# Interface edits in an antibody Fv designed against RelE

The target was the addiction module toxin RelE from the Patescibacteria group: MQVIITPRVLKQYNRLPKTEQVKIKKKLLMLEQYPQEGKKLSGEYSELHSLKAWPYRIIYFIDNRQRKVYIVTISHRQGVYK

The starting Fv, with its heavy chain (HC) and light chain (LC) each numbered sequentially: VH: QVQLQESGPGLVKPSETLSLTCTVSGFLNDENQYHWVRQAPGKGLEWLGVIDVDGNAYYNTPFTSRLTISVDTSKNQFSLKLSSVTAADTAVYYCARAVPLSIRHWGQGTLVTVSS VL: EIVLTQSPDFQSVTPKEKVTITCRASQSGDSHFHWYQQKPDQSPKLLIKHTDTLHSGIPSRFSGSGSGTDFTLTINSLEAEDAATYYCQQANDISSTFGQGTKLEIK

Structure prediction before any mutation:
């Protein structure tokens, strides 16, 4: 599947420390082959998946119709801290 | 259930700035996008813009020179300022919350009238 | 800019009939398509998300389909409560547009 990274998500990525960028990039490449690897979220977020990349998580949406994986956000696991 | 509520003056004079605030009943989350949408009387929905919790805002092209959307995560609020208003800006203004990209929660809307 | 053109603008329909509303995008892209219902003096309500996925609590008589630039909302057996205005929306994380709306009335 094609992984889609928008200008907004690229901005998030570019602000990460370089060691985290390397880790995140590896996870994004893995999603091209294994889009189901992340944990499916629940409740109102049930169409989203979360892939661990401590201390961050990659939140994404799988569009099976277009065979694309849309990256929604790269968020810190504690969210409320920034 | 998440609730959104618009607040602000219902009457604004031409050439002045329209200012609205949306209060969200829960935390603002980075999985969500926060929108402003308006609807002129008897007309369709018009998307104005979107903001994320990091304060990155994106605007509909006709509004880029007049519209500012901001967020205050400590107050669970996001806001709209539309400068240099005319009668054409008279509308019901909705704030809204998306997951992802589809709007799941709408405020009740607030009518703003631009009149002398 | 992506322009969404709905058809028809207005339709008067008989209960129990099948209704089809179309939405055409001026170009394709990395966007998602959604359908909303708005009754008089109410906020819009999400019906269909991501082209064909029924939102929670929406009756199964509603369905969506489409690809590329052509999208369709279908009501398979119209009920009186379905009298409303329907909007399509395209969206990504930095931009969105709505179609001009389709008003359905009951004969």
């Amino acid at each position: 599947m094609q992984v889609i990274i928008t200008p907004r998500v690229l901005k998030q990525y570019n602000r990460l420390p370089k060691t985290e960028q390397v880790k995140i990039k590896k996870k994004l490449l893995m999603l091209e082959q294994y889009p189901q690897e992340g944990k499916k979220l629940s409740g109102e977020y049930s169409e989203l998946h979360s892939l661990k990349a401590w201390p961050y998580r990659i939140i994404y949406f799988i569009d099976n119709r277009q065979r694309k994986v849309y990256i929604v956000t790269i968020s810190h696991r504690q969210g409320v801290y920034k | 259930q998440v609730q959104l509520q618009e607040s602000g003056p219902g009457l604004v004079k031409p050439s002045e700035t329209l200012s609205l605030t949306c209060t969200v009943s829960g935390f603002l989350n980075d999985e969500n996008q926060y929108h402003w949408v308006r609807q002129a009387p008897g007309k369709g929905l018009e998307w104005l813009g979107v903001i994320d919790v990091d304060g990155n805002a994106y605007y509909n092209t006709p509004f880029t020179s007049r519209l500012t959307i901001s967020v205050d995560t400590s107050k669970n609020q996001f806001s709209l300022k539309l400068s240099s208003v005319t009668a054409a800006d008279t509308a019901v203004y909705y704030c809204a919350r998306a997951v992802p990209l589809s709007i799941r929660h709408w405020g009740q809307g607030t009518l703003v009238t631009v009149s002398s | 800019e992506i322009v969404l053109t709905q058809s028809p603008d207005f339709q008067s329909v008989t209960p129990k009939e099948k209704v089809t509303i179309t939405c055409r995008a001026s170009q394709s892209g990395d966007s998602h398509f959604h359908w909303y219902q708005q009754k008089p003096d109410q906020s819009p309500k999400l019906l269909i998300k991501h082209t064909d996925t029924l939102h929670s609590g929406i009756p199964s008589r509603f369905s969506g389909s489409g690809s590329g630039t052509d999208f369709t909302l279908t009501i398979n057996s119209l009920e009186a409560e379905d009298a409303a205005t329907y909007y399509c929306q395209q969206a990504n994380d930095i931009s969105s547009t709505f179609g001009q709306g389709t008003k359905l009335e009951i004969k």

All structures and outcomes reported here were predicted by computation, and none was measured in an experiment.

## CDR-H3 and the light-chain face

The first variant carried HC P100F in CDR-H3, where the proline had rested against target L48 and V72. The predicted call was better than the starting design, and this variant became the incumbent, the best design so far and the base for further edits. The phenylalanine kept the contact with target V72 and exchanged L48 for F61 and Y70. Its larger ring probably covered this aromatic, hydrophobic patch more fully than proline could.

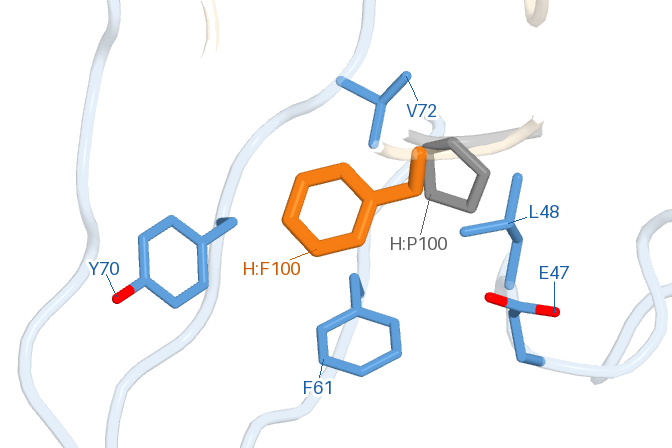
HC P100F, with the old side chain in gray, the new one in orange, and target E47, L48, F61, Y70 and V72 in blue. Throughout, dashed lines are the polar contacts of just the one model drawn; the text follows the consensus of the predictions, so the two can differ.

LC K49T replaced a framework lysine that lay against target E47 and formed a salt bridge with it. Relative to the incumbent, predicted affinity was lowered, and the lysine stayed. Threonine only grazed E47, apparently lacking both the reach and the positive charge to engage the carboxylate.

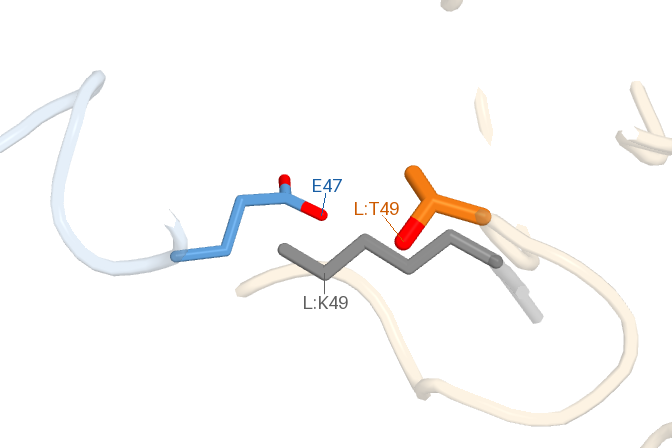
LC K49T beside target E47.

LC H32T changed a CDR-L1 histidine that leaned on target F61 and Y70. If tested, this variant was expected to come out behind the incumbent, and it was set aside. Threonine made no persistent contact with the target, which suggested that the histidine ring reached a part of the aromatic patch that a short side chain could not.

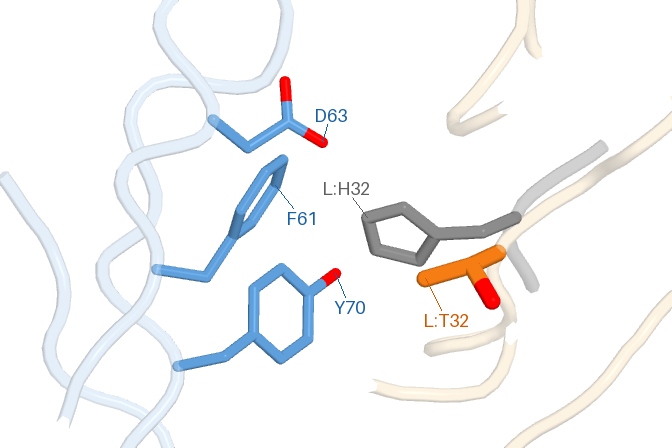
LC H32T with target F61, D63 and Y70.

HC R104V altered a CDR-H3 arginine that formed a salt bridge with target E47 and a hydrogen bond to the backbone of target E44. With this edit included, the binder was predicted to underperform the incumbent, so the arginine remained. Valine merely brushed E44. A short nonpolar side chain offered this acidic loop neither a charge nor a hydrogen bond donor, which likely explained the loss.

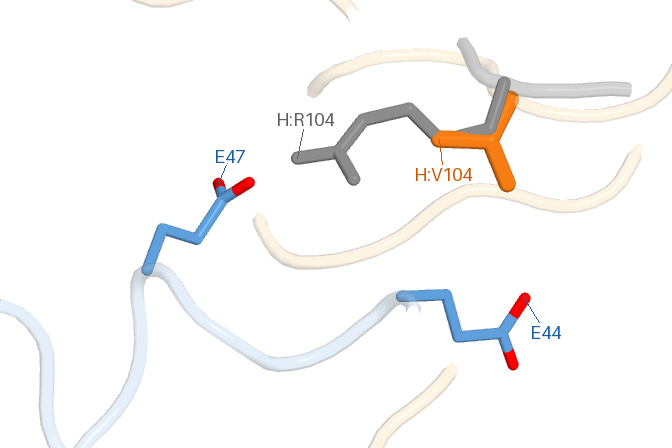
HC R104V with target E44 and E47.

## CDR-H2 and CDR-H1

HC D52E lengthened a CDR-H2 aspartate that sat against target R8 in a salt bridge. The computed call was far worse, and the edit was discarded. Glutamate preserved the interactions with R8, but HC D30 lost its hydrogen bond to target S75 and HC E31 lost its packing against target Y45. Accommodating the extra methylene may have shifted the heavy chain enough to loosen CDR-H1, even though the charge was unchanged.

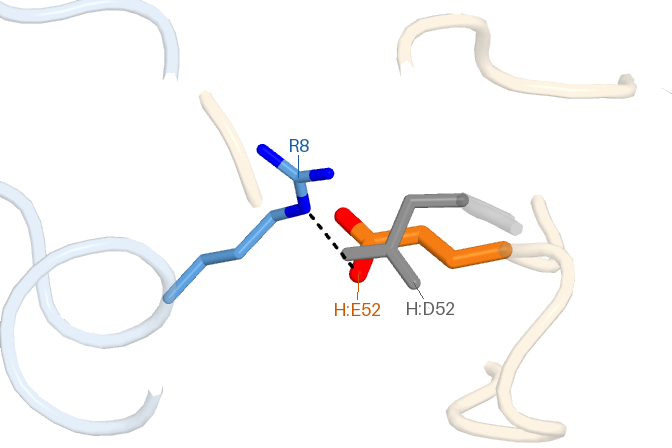
HC D52E beside target R8.

HC F27L changed a CDR-H1 phenylalanine that had no lasting contact with the target. Predicted affinity was neither clearly raised nor lowered, and the incumbent stood. Leucine did not engage the target either, consistent with a position that contributed little to the interface. A hydrogen bond appeared elsewhere, from the backbone of LC G66 to target R65, without evident benefit.

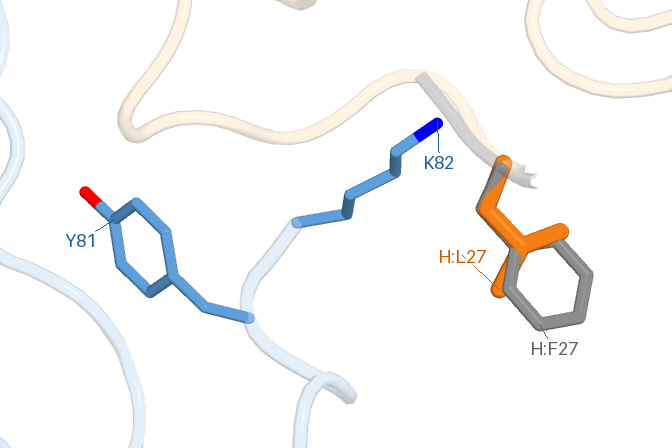
HC F27L with target Y81 and K82.

## The aromatic patch and the acidic loop

HC F100Y added a hydroxyl to the ring that lay against target F61, Y70 and V72. In a test, the variant was expected to fall behind the incumbent, and phenylalanine was retained. Tyrosine kept those neighbours and also reached target L48, so the contacts alone did not explain the result. One possibility was the cost of burying a polar hydroxyl without a hydrogen bond partner.

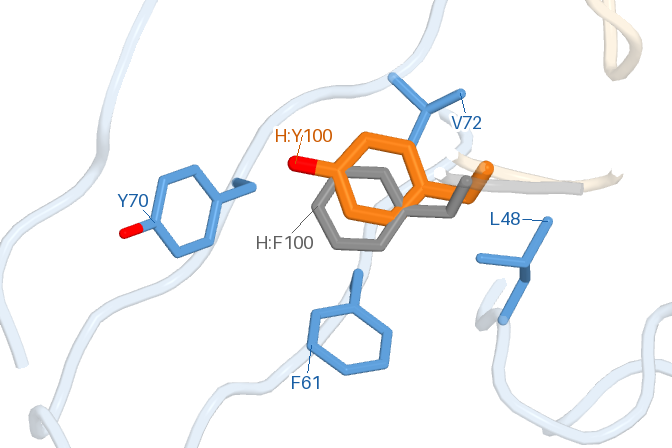
HC F100Y with target L48, F61, Y70 and V72.

LC K49R exchanged the lysine that touched and paired with target E47 for another basic residue. With arginine in place, the binder was predicted to track the incumbent closely, and the edit was not adopted. The packing and salt bridge with E47 both survived. Together with the threonine variant, this suggested that a long, positively charged side chain mattered more than its exact identity.

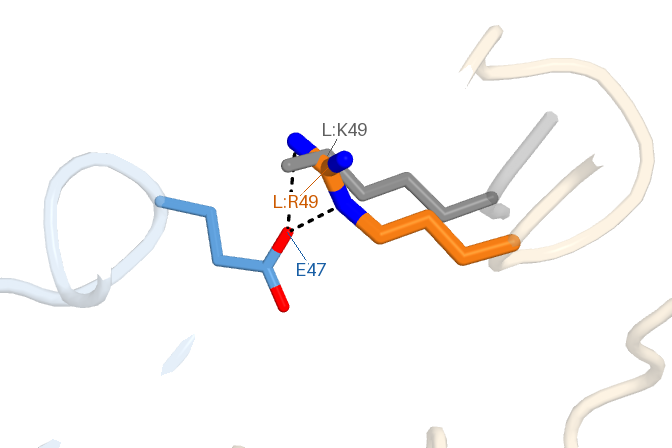
LC K49R beside target E47.

## Heavy-chain contacts near target Y45 and K11

HC E31P replaced a CDR-H1 glutamate that rested on target Y45 and I59 and formed a salt bridge with target R57. The modelled call was better, making HC E31P/P100F the incumbent. Proline still lay against Y45 and I59 but gave up the salt bridge. Its ring may have held the loop in a shape suited to binding, while the ion pair may have been worth little after the cost of shedding water.

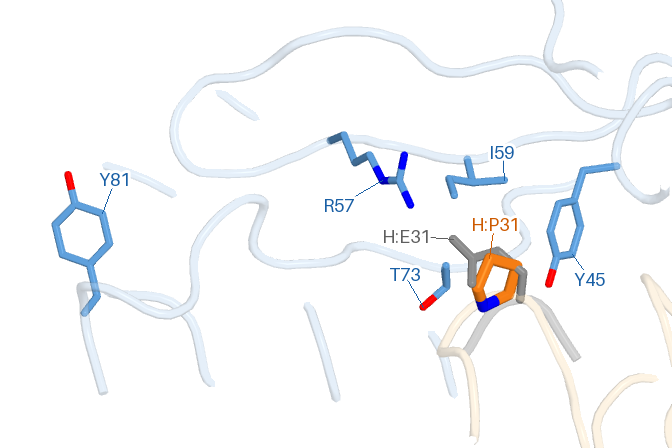
HC E31P with target Y45, R57, I59, T73 and Y81.

HC N56S shortened a CDR-H2 asparagine that was hydrogen-bonded to target K11. Computed affinity stayed about that of the incumbent, which kept its asparagine. Serine made only glancing contact with target K11 and R15. The lost hydrogen bond probably contributed little, as is common where water can substitute.

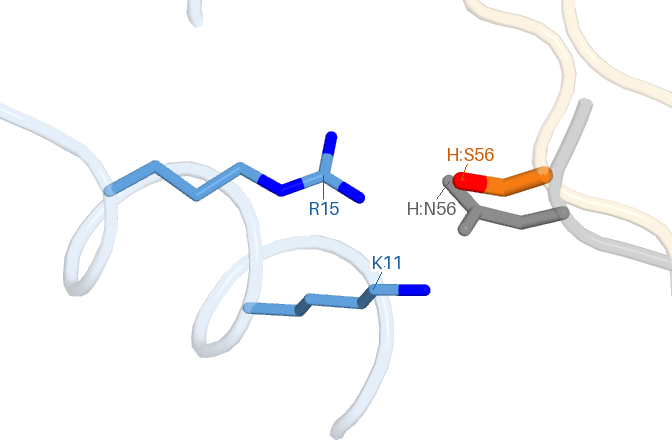
HC N56S with target K11 and R15.

## CDR-L2 and CDR-L3

LC D52E extended a CDR-L2 aspartate that formed a salt bridge with target R65. If tested, it was expected to finish level with the incumbent, and it was not carried forward. Glutamate maintained the bridge and added packing against R65. This loop arginine was perhaps mobile enough to meet an acid of either length.

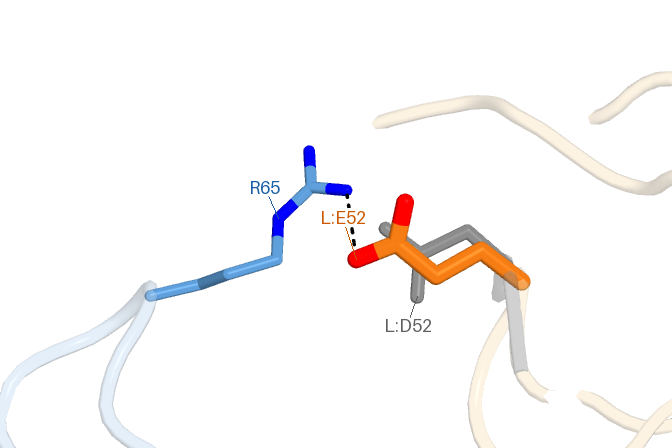
LC D52E beside target R65.

LC D52Y put an uncharged aromatic residue in place of the same aspartate, the partner of target R65. A binder carrying this edit was predicted to stay close to the incumbent, which again stood. Tyrosine lay against R65 without a salt bridge. Either ring contact compensated for the lost charge pairing, or the position contributed little in any of these forms.

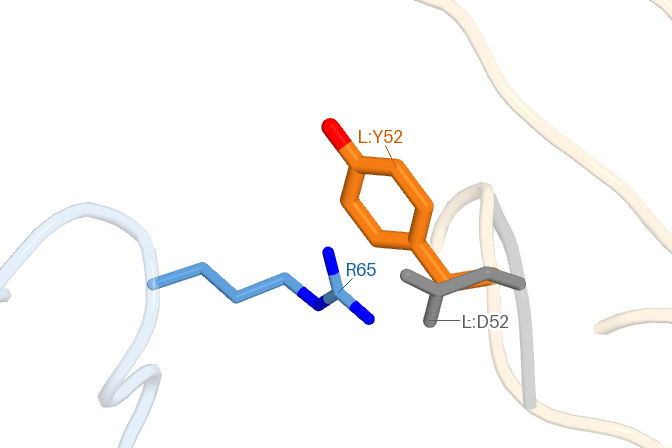
LC D52Y beside target R65.

LC D93P replaced a CDR-L3 aspartate that touched target T6 and R8, with a hydrogen bond to the former and a salt bridge to the latter. The predicted call was better, and the edit joined HC E31P/P100F in the incumbent. Proline retained only the packing against T6. Meanwhile, HC D30 gained a salt bridge and a backbone hydrogen bond with target R8, plus a hydrogen bond to target T73. Removing a competing acid may have freed R8 to settle against the heavy chain, although stiffening of CDR-L3 could also have helped.

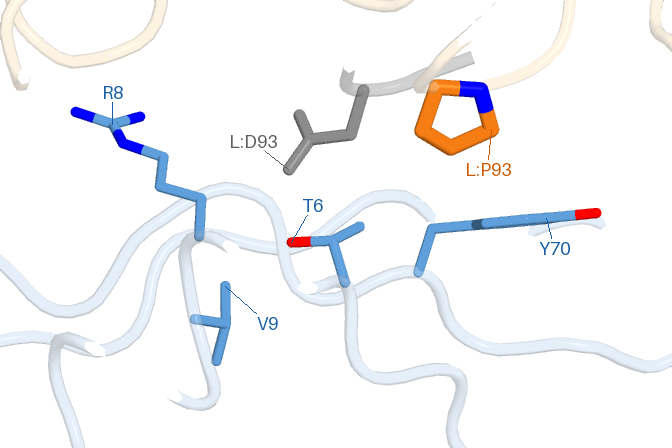
LC D93P with target T6, R8, V9 and Y70.

## Polar contacts with target Y45, R65 and K68

HC N32W enlarged a CDR-H1 asparagine that sat against target Y45 and was hydrogen-bonded to it. Relative to the incumbent, predicted affinity was sharply lowered, and the edit was dropped. Tryptophan kept these interactions and also touched target E44. However, hydrogen bonds were lost between HC N29 and target Y45, the HC D30 backbone and target R8, and HC D54 and target Q12. The bulky indole probably displaced the surrounding polar network.

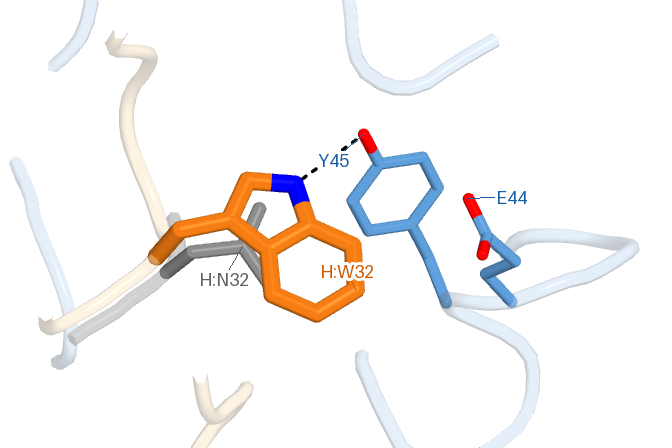
HC N32W with target E44 and Y45.

LC D52E was then made on the updated incumbent, where the aspartate still paired with target R65. The variant was again expected to come out level in a test, and the aspartate remained. Glutamate formed the same salt bridge, supporting the inference that side-chain length mattered little here.

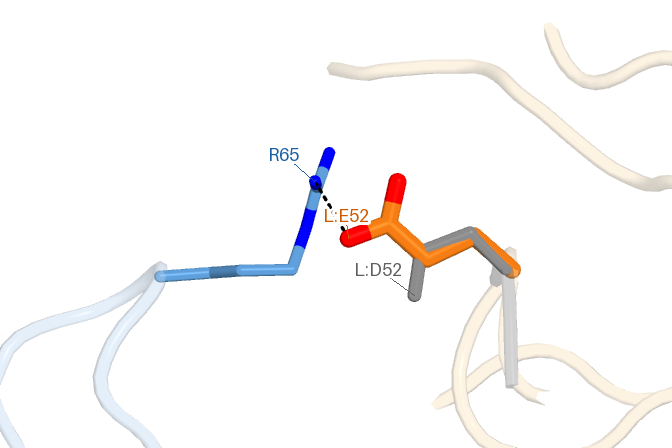
LC D52E with target R65.

LC D30L changed a CDR-L1 aspartate that formed a salt bridge with target K68. With leucine included, the binder was predicted to roughly match the incumbent, and the edit was not kept. Leucine rested against K68, so nonpolar contact with the lysine may have offset the loss of a modest ion pair.

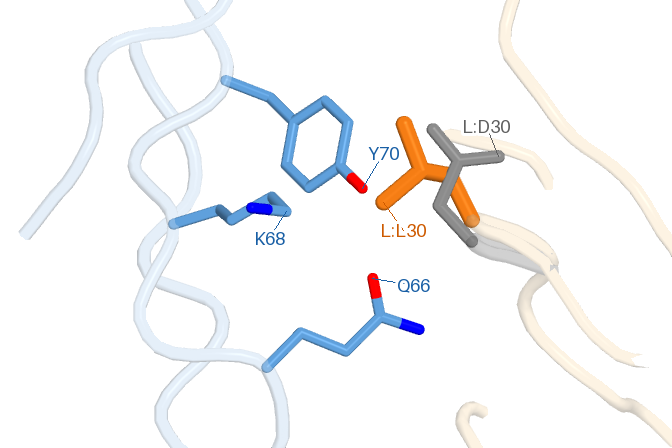
LC D30L with target Q66, K68 and Y70.

## The interface as a whole

The best design carried HC E31P/P100F and LC D93P. It was predicted to bind far better than the starting Fv, and its interface was modelled with confidence.

Its sequence: VH: QVQLQESGPGLVKPSETLSLTCTVSGFLNDPNQYHWVRQAPGKGLEWLGVIDVDGNAYYNTPFTSRLTISVDTSKNQFSLKLSSVTAADTAVYYCARAVFLSIRHWGQGTLVTVSS VL: EIVLTQSPDFQSVTPKEKVTITCRASQSGDSHFHWYQQKPDQSPKLLIKHTDTLHSGIPSRFSGSGSGTDFTLTINSLEAEDAATYYCQQANPISSTFGQGTKLEIK

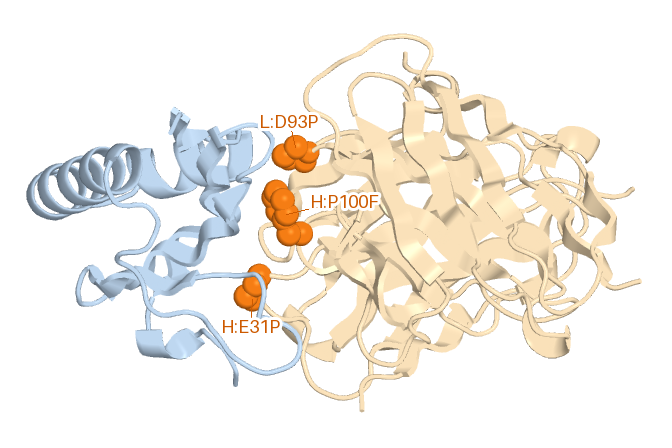
The whole final complex, with the target in pale blue, the binder in pale orange and the side chains that differ from the start as orange spheres.

The predictions favored rings over the target patch formed by F61, Y70 and V72. Phenylalanine was preferred to proline or tyrosine at HC 100, and histidine to threonine at LC 32. Opposite target E44 and E47, they favored long basic side chains: arginine at HC 104 and lysine or arginine at LC 49. HC R97 also paired with target E44 but was never varied.

Around target Y45, the predictions favored compact residues, with proline at HC 31 and asparagine at HC 32. Target R8 was held by the aspartates at HC 30, 52 and 54, of which only HC 52 was varied, and proline was preferred to a further acid at LC 93. HC 27, HC 56, LC 30 and LC 52 tolerated the substitutions tried without gaining from them.

The changes to avoid, according to the predictions, were short uncharged residues facing the acidic loop, loss of a ring or addition of a hydroxyl at the aromatic patch, and above all extra length at HC 52 or bulk at HC 32. At those positions, a larger side chain kept its own contacts while others were lost elsewhere in the heavy-chain interface.